Student: What is the target?

Tutor: A cadherin domain-containing protein from a marine sediment metagenome, possibly just one domain of it. The binder is a nanobody.

Student: Here is the target sequence: MQDVIYKDPEAKLNYPVDFTDILDDADSTLTGEAAVATKTDGTSDASVIDTLSKSGLVLTVPLKGGADGEDYVIIIKATGNSSGLIGVVSLEMRVRVEEIGNF

And the starting nanobody: QVQLQESGGGLVQAGGSLRLSCAASGNTSSINSMGWYRQAPGKERELVAGIFSFGVTYYADSVKGRFTISRDNAKNTVYLQMNSLKPEDTAVYYCAVDIRISSSLLRLKRYWGQGTQVTVSS

Modelled complex:
Amino acid sequence: MQDVIYKDPEAKLNYPVDFTDILDDADSTLTGEAAVATKTDGTSDASVIDTLSKSGLVLTVPLKGGADGEDYVIIIKATGNSSGLIGVVSLEMRVRVEEIGNF
Amino acid sequence: QVQLQESGGGLVQAGGSLRLSCAASGNTSSINSMGWYRQAPGKERELVAGIFSFGVTYYADSVKGRFTISRDNAKNTVYLQMNSLKPEDTAVYYCAVDIRISSSLLRLKRYWGQGTQVTVSS
């Protein structure tokens, strides 16, 4: 039903979100872009999201940190610059320490 | 490849309530989210409410505290309970679903219902 990624707490991932097929053909860039992270207990945690960047209709969401064993729902919003149409999408981030193998 | 069927619109007095329903059928296995949008004559279509993973919801500021979105996953159906309706809520209300179309990045395609008219008279 939703997209899921796994991330080590020490990893930083630049996750691309493409709004092209949600917005209007007249749109060329995004405005009002925002992302919020919510834990499964309903509390927010802004520390797992770094500064957003964009190119055309693609929003890059930098994901960082997080606590081992914690699951985050990332809600990502942006607006088409011509249409004013709002796209809202979701991503689940599961933070898990990855074990490094011997040698 | 997804079909959406809305119902529940109509004429209501200000302060009244309506409940909209939208049932999704067809290729529903990749639905990321479901939501409601509205469009008044001469205005842009705007997001009203959306529902996401774990029942996480989003509401436009203009409807917070008055509207409630919910979902029945077994029926692939989303509902919008609209209370304390105002004339400003008059619009065609559209159901939308966002379906994942790429395995390598978060790229979704939006499918729209036909719309249902909500008219709030003073």
């Amino acid at each position: 039903m939703q997209d899921v990624i796994y991330k080590d707490p020490e990893a930083k991932l630049n996750y691309p979100v493409d709004f092209t097929d949600i917005l209007d053909d007249a749109d060329s860039t995004l405005t009002g872009e925002a992302a919020v992270a919510t834990k499964t207990d309903g509390t927010s945690d802004a520390s797992v999201i770094d500064t957003l960047s964009k190119s055309g209709l693609v929003l890059t969401v930098p994901l960082k940190g997080g606590a081992d064993g914690e699951d985050y729902v990332i809600i990502i919003k942006a607006t088409g610059n011509s249409s004013g149409l709002i796209g809202v999408v979701s991503l689940e981030m599961r933070v898990r320490v990855e074990e490094i193998g011997n040698f | 490849q997804v079909q959406l069927q809305e119902s529940g619109g109509g004429l209501v007095q200000a302060g009244g309530s309506l409940r909209l329903s939208c049932a999704a059928s067809g290729n529903t296995s990749s639905i990321n989210s479901m939501g409601w949008y509205r469009q008044a004559p001469g205005k842009e279509r705007e997001l009203v409410a959306g529902i996401f993973s774990f029942g996480v919801t989003y509401y436009a500021d203009s409807v917070k505290g008055r509207f409630t979105i919910s979902r029945d996953n077994a029926k692939n159906t989303v509902y919008l309970q609209m209370n304390s309706l105002k004339p400003e809520d008059t619009a065609v209300y559209y159901c939308a679903v966002d379906i994942r179309i790429s395995s390598s990045l978060l790229r979704l395609k939006r499918y729209w219902g036909q719309g249902t008219q909500v008219t709030v008279s003073s």

Where is the site?

Tutor: Numbering sequentially along each chain, it covers the target's strand residues Y15 to D18, I75 and G84 to S90, plus loop residues M1 to D3, T20 to I22, S82 and S83. The binder's CDR1 and CDR2 lie around the target's I75, V88 and S90, while CDR3 meets the acidic D3, D18 and D21. Nothing here is measured in a lab: structures and outcomes alike are computer predictions. Each variant is built on the best design so far, the incumbent, and replaces it only by outperforming it.

Student: What is the net effect on binding of mutating the binder with S53A and L108R?

Tutor: No net effect is predicted. In CDR2, A53 rests against the target's Q2 as serine does. In CDR3, R108 keeps leucine's contacts with the target's I22 and V89, adding a salt bridge to D3 and a hydrogen bond to the S90 backbone. The binder's N32 loses its own bond to that backbone, so gains and losses may cancel.

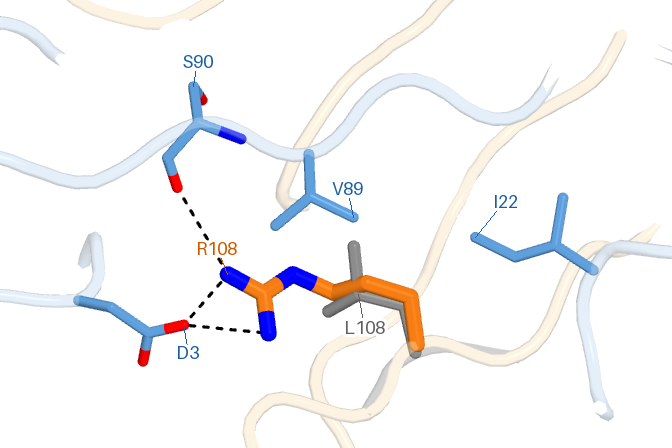
L108R beside the target's D3, I22, V89 and S90, with the old side chain gray, the new one orange and target residues blue. Each close-up shows one of several predicted models, with close polar atoms joined by dashes; some don't hold up in repeat predictions, and the text doesn't count them.

Student: Is S102P predicted to strengthen or weaken binding?

Tutor: Neither; predicted binding stays about the same. Neither serine nor proline at this CDR3 position makes lasting contact with the target, and the loop seems to tolerate the stiffer residue.

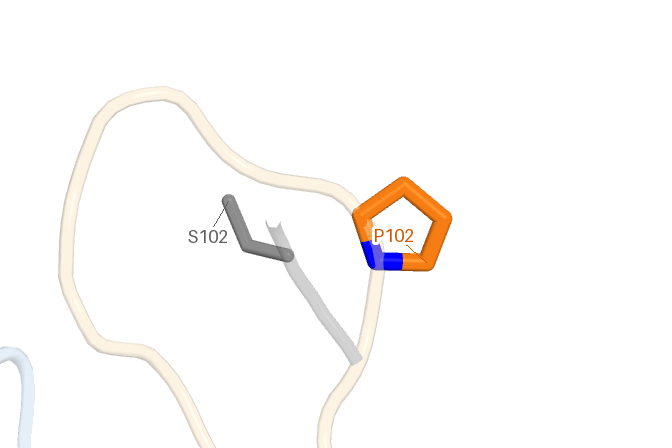
S102P, with no target residue near enough to draw.

Student: Is it true that S30G with S103A would leave binding unaffected?

Tutor: No, predicted binding rises, making this the new incumbent. Neither position, in CDR1 and CDR3 respectively, has a steady target contact before or after. Elsewhere, the binder's F52 gains the target's V89, Y58 gains V88, and F54 trades E92 for S90. The effect may be indirect, through loop shape, and neither mutation can be credited alone.

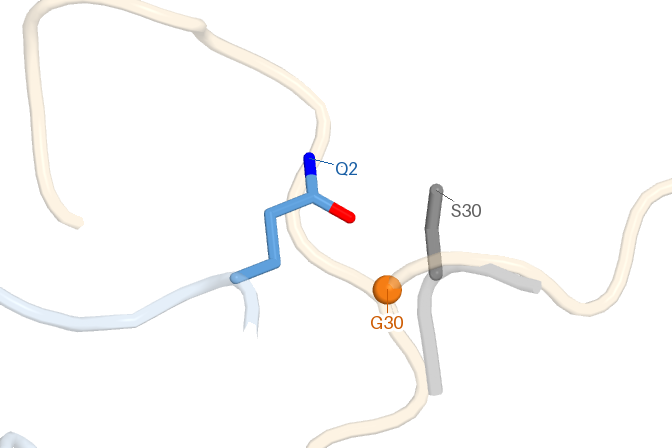
S30G with the target's Q2.

Student: Tell me plainly whether R100Y with R110L helps or harms.

Tutor: It harms predicted binding severely, leaving no reliable model of the complex. In the incumbent's CDR3, R100 forms a salt bridge with the target's D3 and a hydrogen bond with Y15. R110 pairs backbones with D21, lies against I22 and bonds to the I86 backbone. Removing positive charge near an acidic surface is a plausible cause, but the mutations cannot be separated.

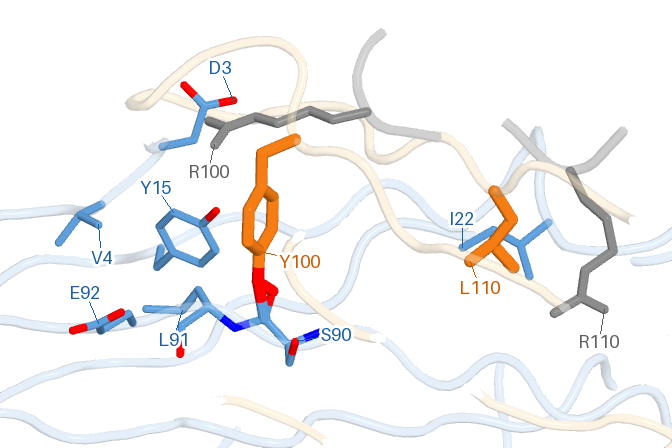
R100Y and R110L with the target's D3, V4, Y15, I22, S90, L91 and E92.

Student: If we swap in R107Y, does the binder hold on any differently?

Tutor: Yes, its predicted hold weakens. R107 in CDR3 forms salt bridges with the target's D18 and D21. Tyrosine touches both and hydrogen-bonds to D21, but a neutral side chain apparently cannot replace the charge pairing.

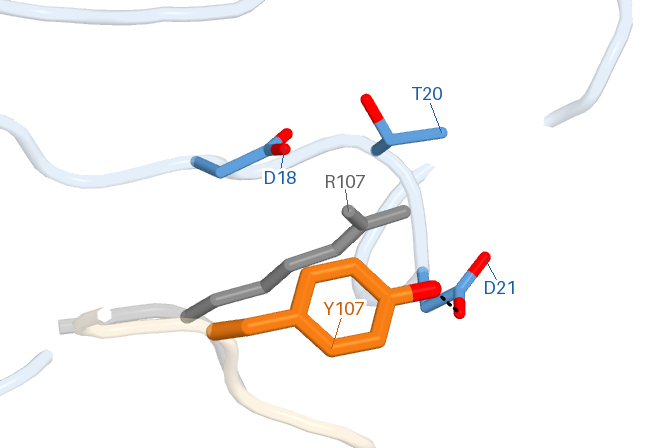
R107Y with the target's D18, T20 and D21.

Student: What is the net effect of N32Y?

Tutor: A predicted gain, and it becomes the incumbent. N32 in CDR1 hydrogen-bonds to the target's D3 and S90. Tyrosine keeps only the bond to the S90 backbone but lays its ring against V89, and covering that hydrophobic side chain may be worth more. The binder's L105 also settles against the target's P16 and D18, while L108 eases away from V89.

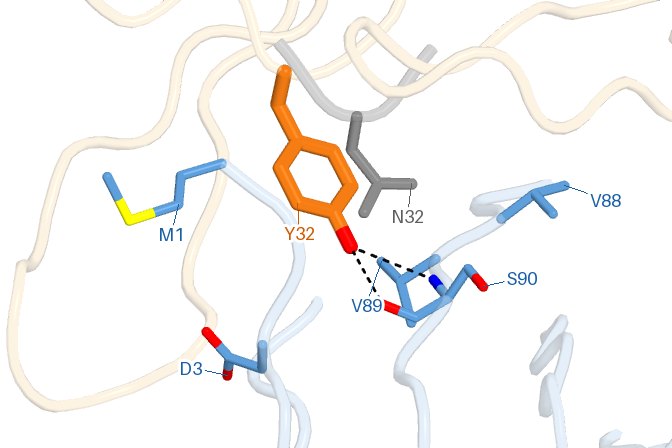
N32Y with the target's M1, D3, V88, V89 and S90.

Student: Is L108P predicted to strengthen or weaken binding?

Tutor: To weaken it greatly, with no dependable pose. The binder's L108 now only grazes the target's D18, D21, I22 and V89, so lost contacts explain little. Proline restricts the backbone and lacks an amide hydrogen, which could distort the loop between R107 and R110.

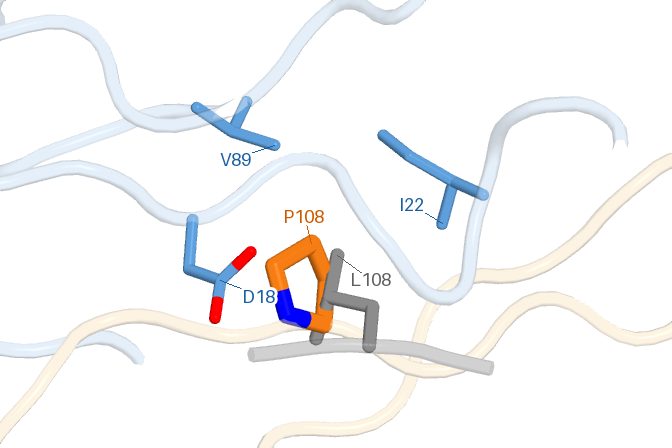
L108P with the target's D18, I22 and V89.

Student: Is it true that F52Y with L108R would leave binding unaffected?

Tutor: No, predicted binding drops steeply, and the binder cannot be placed with confidence. F52 in CDR2 sits against the target's V88, V89 and S90, where an added hydroxyl might be crowded or poorly solvated. L108R is tolerated alongside S53A, which casts suspicion on F52Y, though that comparison uses the starting design, without Y32.

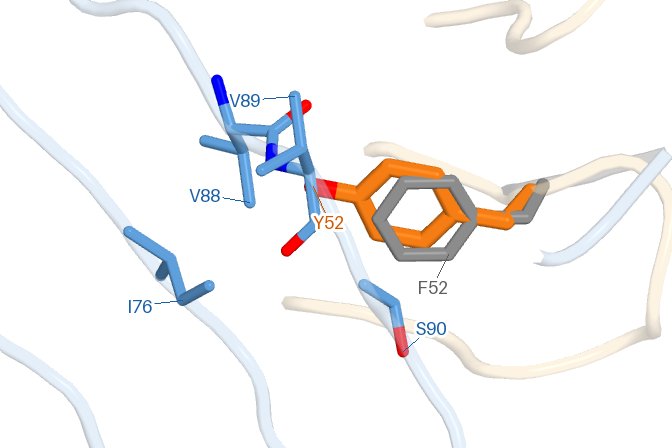
F52Y, laid onto the earlier design's pose, with the target's I76, V88, V89 and S90.

Student: Does Y32F help or harm?

Tutor: Neither, really, in the prediction, so the binder keeps Y32. Phenylalanine gives up the hydrogen bond to the target's S90 backbone but presses against V89 and S90. That suggests the ring matters more than the hydroxyl.

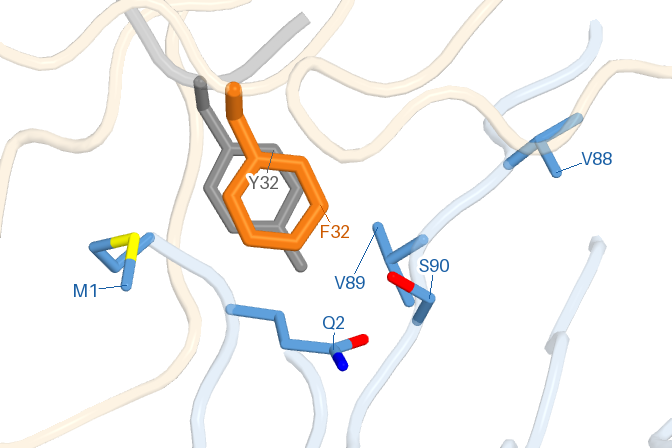
Y32F with the target's M1, Q2, V88, V89 and S90.

Student: If we swap in S104P, does the hold change?

Tutor: Yes, it is predicted to hold better, and this is the new incumbent. Serine here in CDR3 has no lasting target contact, and proline merely brushes the target's D3. Contacts hardly explain the gain; proline may steady the loop in a shape suited to the site.

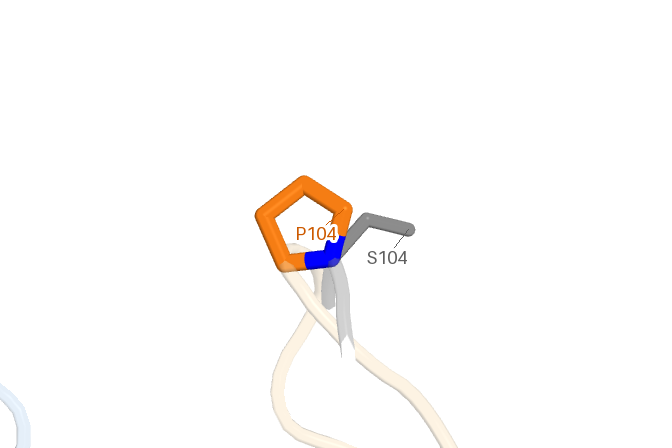
S104P, with no target residue close enough to show.

Student: What is the net effect of V56L with R107L?

Tutor: A large predicted loss, with no trustworthy pose. V56 in CDR2 only skims the target's I75, whereas R107 pairs with D18 and D21. Leucine cannot form those salt bridges, which fits the R107Y result, but V56L may contribute too.

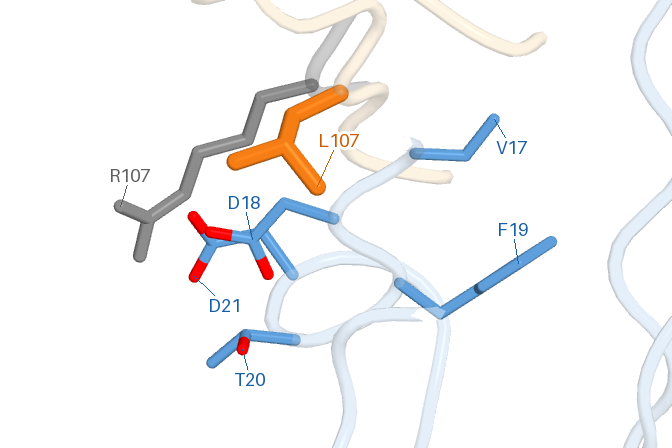
R107L, laid onto the earlier design's pose, with the target's V17, D18, F19, T20 and D21.

Student: Is F52G predicted to strengthen or weaken binding?

Tutor: To weaken it sharply; no convincing complex emerges. Glycine removes the ring that covers the target's V88, V89 and S90, probably leaving a gap and loosening CDR2. As a lone mutation, it shows that the modelled interface depends on this position.

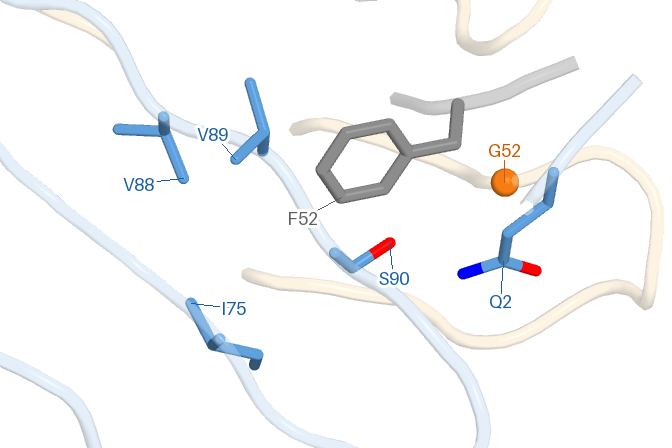
F52G with the target's Q2, I75, V88, V89 and S90.

Student: Would Y32G with V56N leave binding unaffected?

Tutor: No, predicted binding falls far, and the pose becomes uncertain. Glycine removes the binder's ring on the target's V89 and its bond to the S90 backbone, while asparagine puts a polar group near the target's I75. The missing ring is a likely cause, but neither mutation is tried alone.

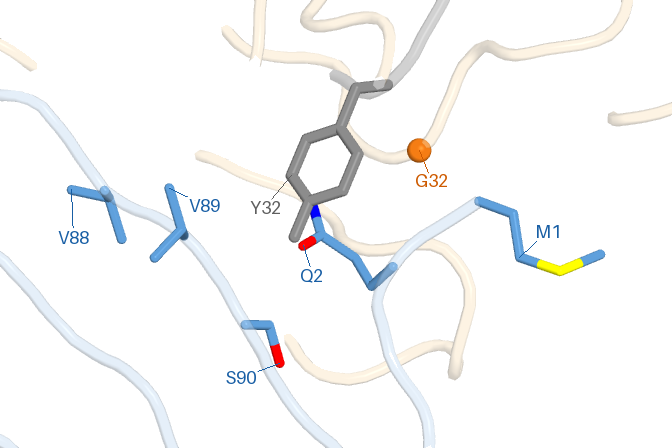
Y32G with the target's M1, Q2, V88, V89 and S90.

Student: Tell me plainly whether R110N helps or harms.

Tutor: It harms predicted binding badly, with no reliable placement. Asparagine could in principle keep the backbone pairing with the target's D21. But it is short and neutral, so it probably cannot lie along I22, reach the I86 backbone or complement the nearby acidic residues as arginine does.

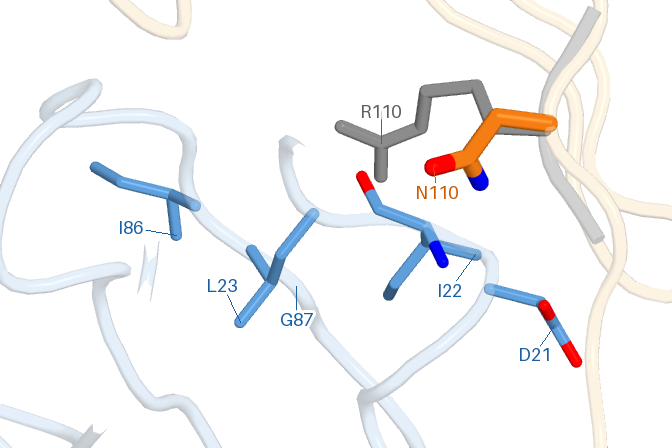
R110N, laid onto the earlier design's pose, with the target's D21, I22, L23, I86 and G87.

Student: If we swap in L108A, does the binder hold on differently?

Tutor: Yes, it loses much of its predicted hold. Where leucine makes only glancing contacts, alanine touches the target's I22 and pairs backbones with it, yet the binder's L106 loses the target's V17. Perhaps a larger side chain at 108 supports the loop's shape. A new hydrogen bond does not guarantee a better design.

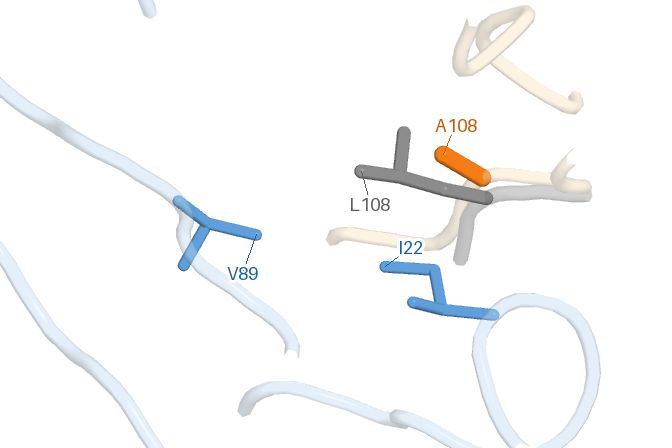
L108A with the target's I22 and V89.

Student: What is the net effect of L105R?

Tutor: A net loss in predicted binding. L105 in CDR3 nestles against the target's P16 and D18. Arginine only grazes those and V58, forming no salt bridge with D18, and the binder's L106 again loses V17. This spot seems to favor hydrophobic packing despite the nearby acid.

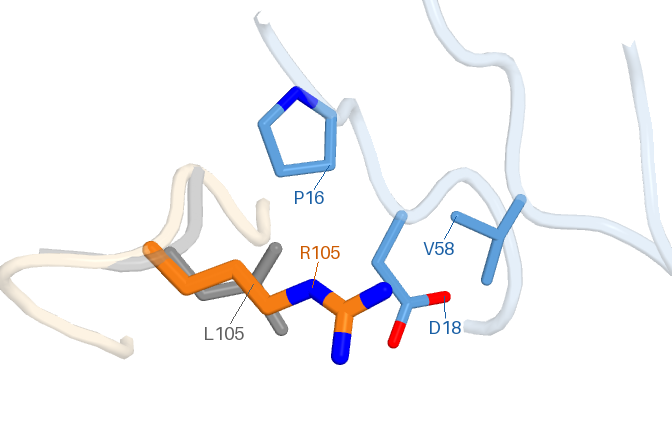
L105R with the target's P16, D18 and V58.

Student: Is L106I predicted to strengthen or weaken binding?

Tutor: To weaken it greatly. L106 in CDR3 contacts the target's V17 and V89 and pairs backbones with D18. Isoleucine keeps V89 and the pairing but exchanges V17 for D3 and Y15, while the binder's L105 loses D18. Branching closer to the backbone may fit this space poorly.

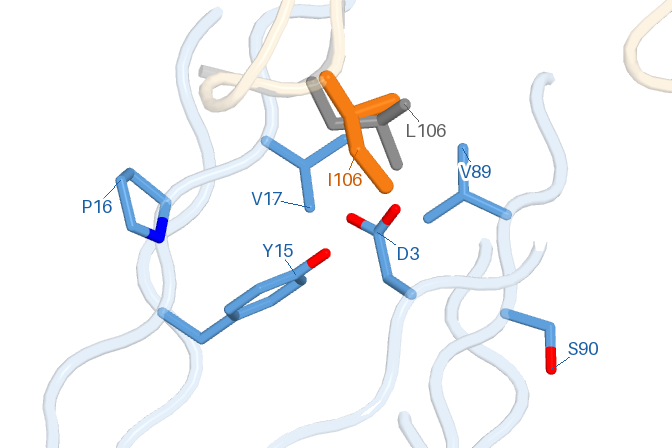
L106I with the target's D3, Y15, P16, V17, V89 and S90.

Student: Is it true that R110K would leave binding unaffected?

Tutor: Yes, essentially unaffected in the prediction, so R110 stays. Lysine keeps the backbone pairing with the target's D21 and the contact with I22. It loses the bond to the I86 backbone, while the binder's Y37 and L47 gain contacts with the target's L85 and I86. Compared with R110N, this suggests that length, positive charge or both are what count.

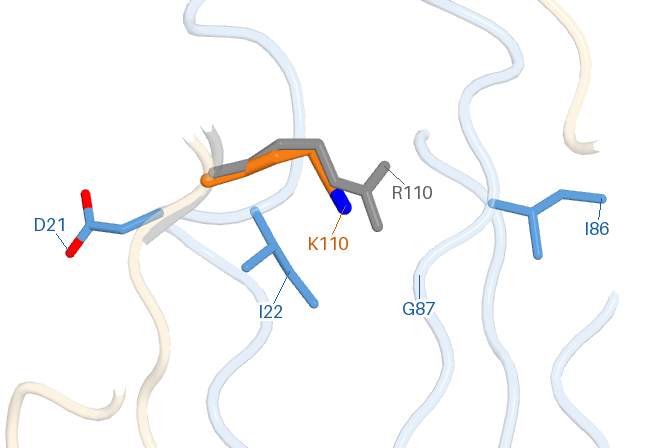
R110K with the target's D21, I22, I86 and G87.

Student: Does F52Y with L108V help or harm?

Tutor: It harms predicted binding heavily, leaving no credible pose. A hydroxyl again joins the binder's ring facing the target's V88 to S90, and valine shortens the side chain near I22. Both F52Y variants fare badly, but both also alter 108, which is sensitive by itself, so the blame stays unresolved.

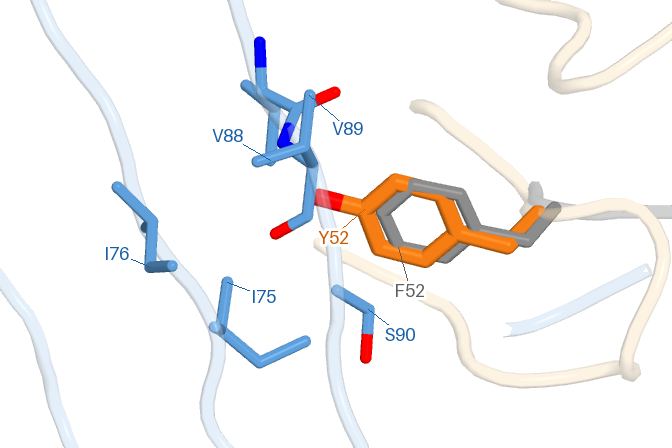
F52Y, laid onto the earlier design's pose, with the target's I75, I76, V88, V89 and S90.

Student: Which design is best overall?

Tutor: The one carrying S30G, N32Y, S103A and S104P. It is predicted to bind far better than the start, with a confidently modelled interface.

Its sequence is: QVQLQESGGGLVQAGGSLRLSCAASGNTSGIYSMGWYRQAPGKERELVAGIFSFGVTYYADSVKGRFTISRDNAKNTVYLQMNSLKPEDTAVYYCAVDIRISAPLLRLKRYWGQGTQVTVSS

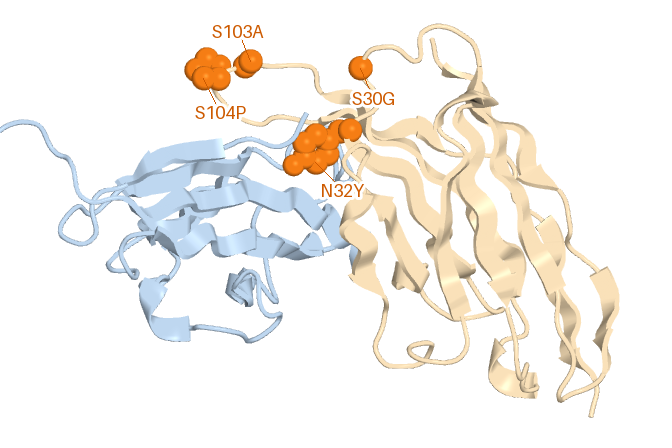
The final complex, with the target pale blue, the binder pale orange and side chains that differ from the start as orange spheres.

Student: So what does this target want from a binder?

Tutor: The predictions favor aromatic cover over the target's V88 to S90: phenylalanine at binder position 52, and tyrosine or phenylalanine at 32. Along the target's P16 to D18 they favor leucines at 105 and 106, with 106 paired to the D18 backbone.

For the target's acidic D18 and D21, they favor arginine at binder position 107, and a long, positive side chain at 110, lying against I22. The binder's R100 pairs with the target's D3 and seems worth keeping, though it is never changed alone. Away from direct contact, they favor proline at 104 and the combination of G30 and A103.

They disfavor glycine at 52, tyrosine at 107, asparagine at 110, arginine at 105 and even isoleucine at 106. They also favor keeping leucine at 108 over alanine or proline, however little of the target it touches.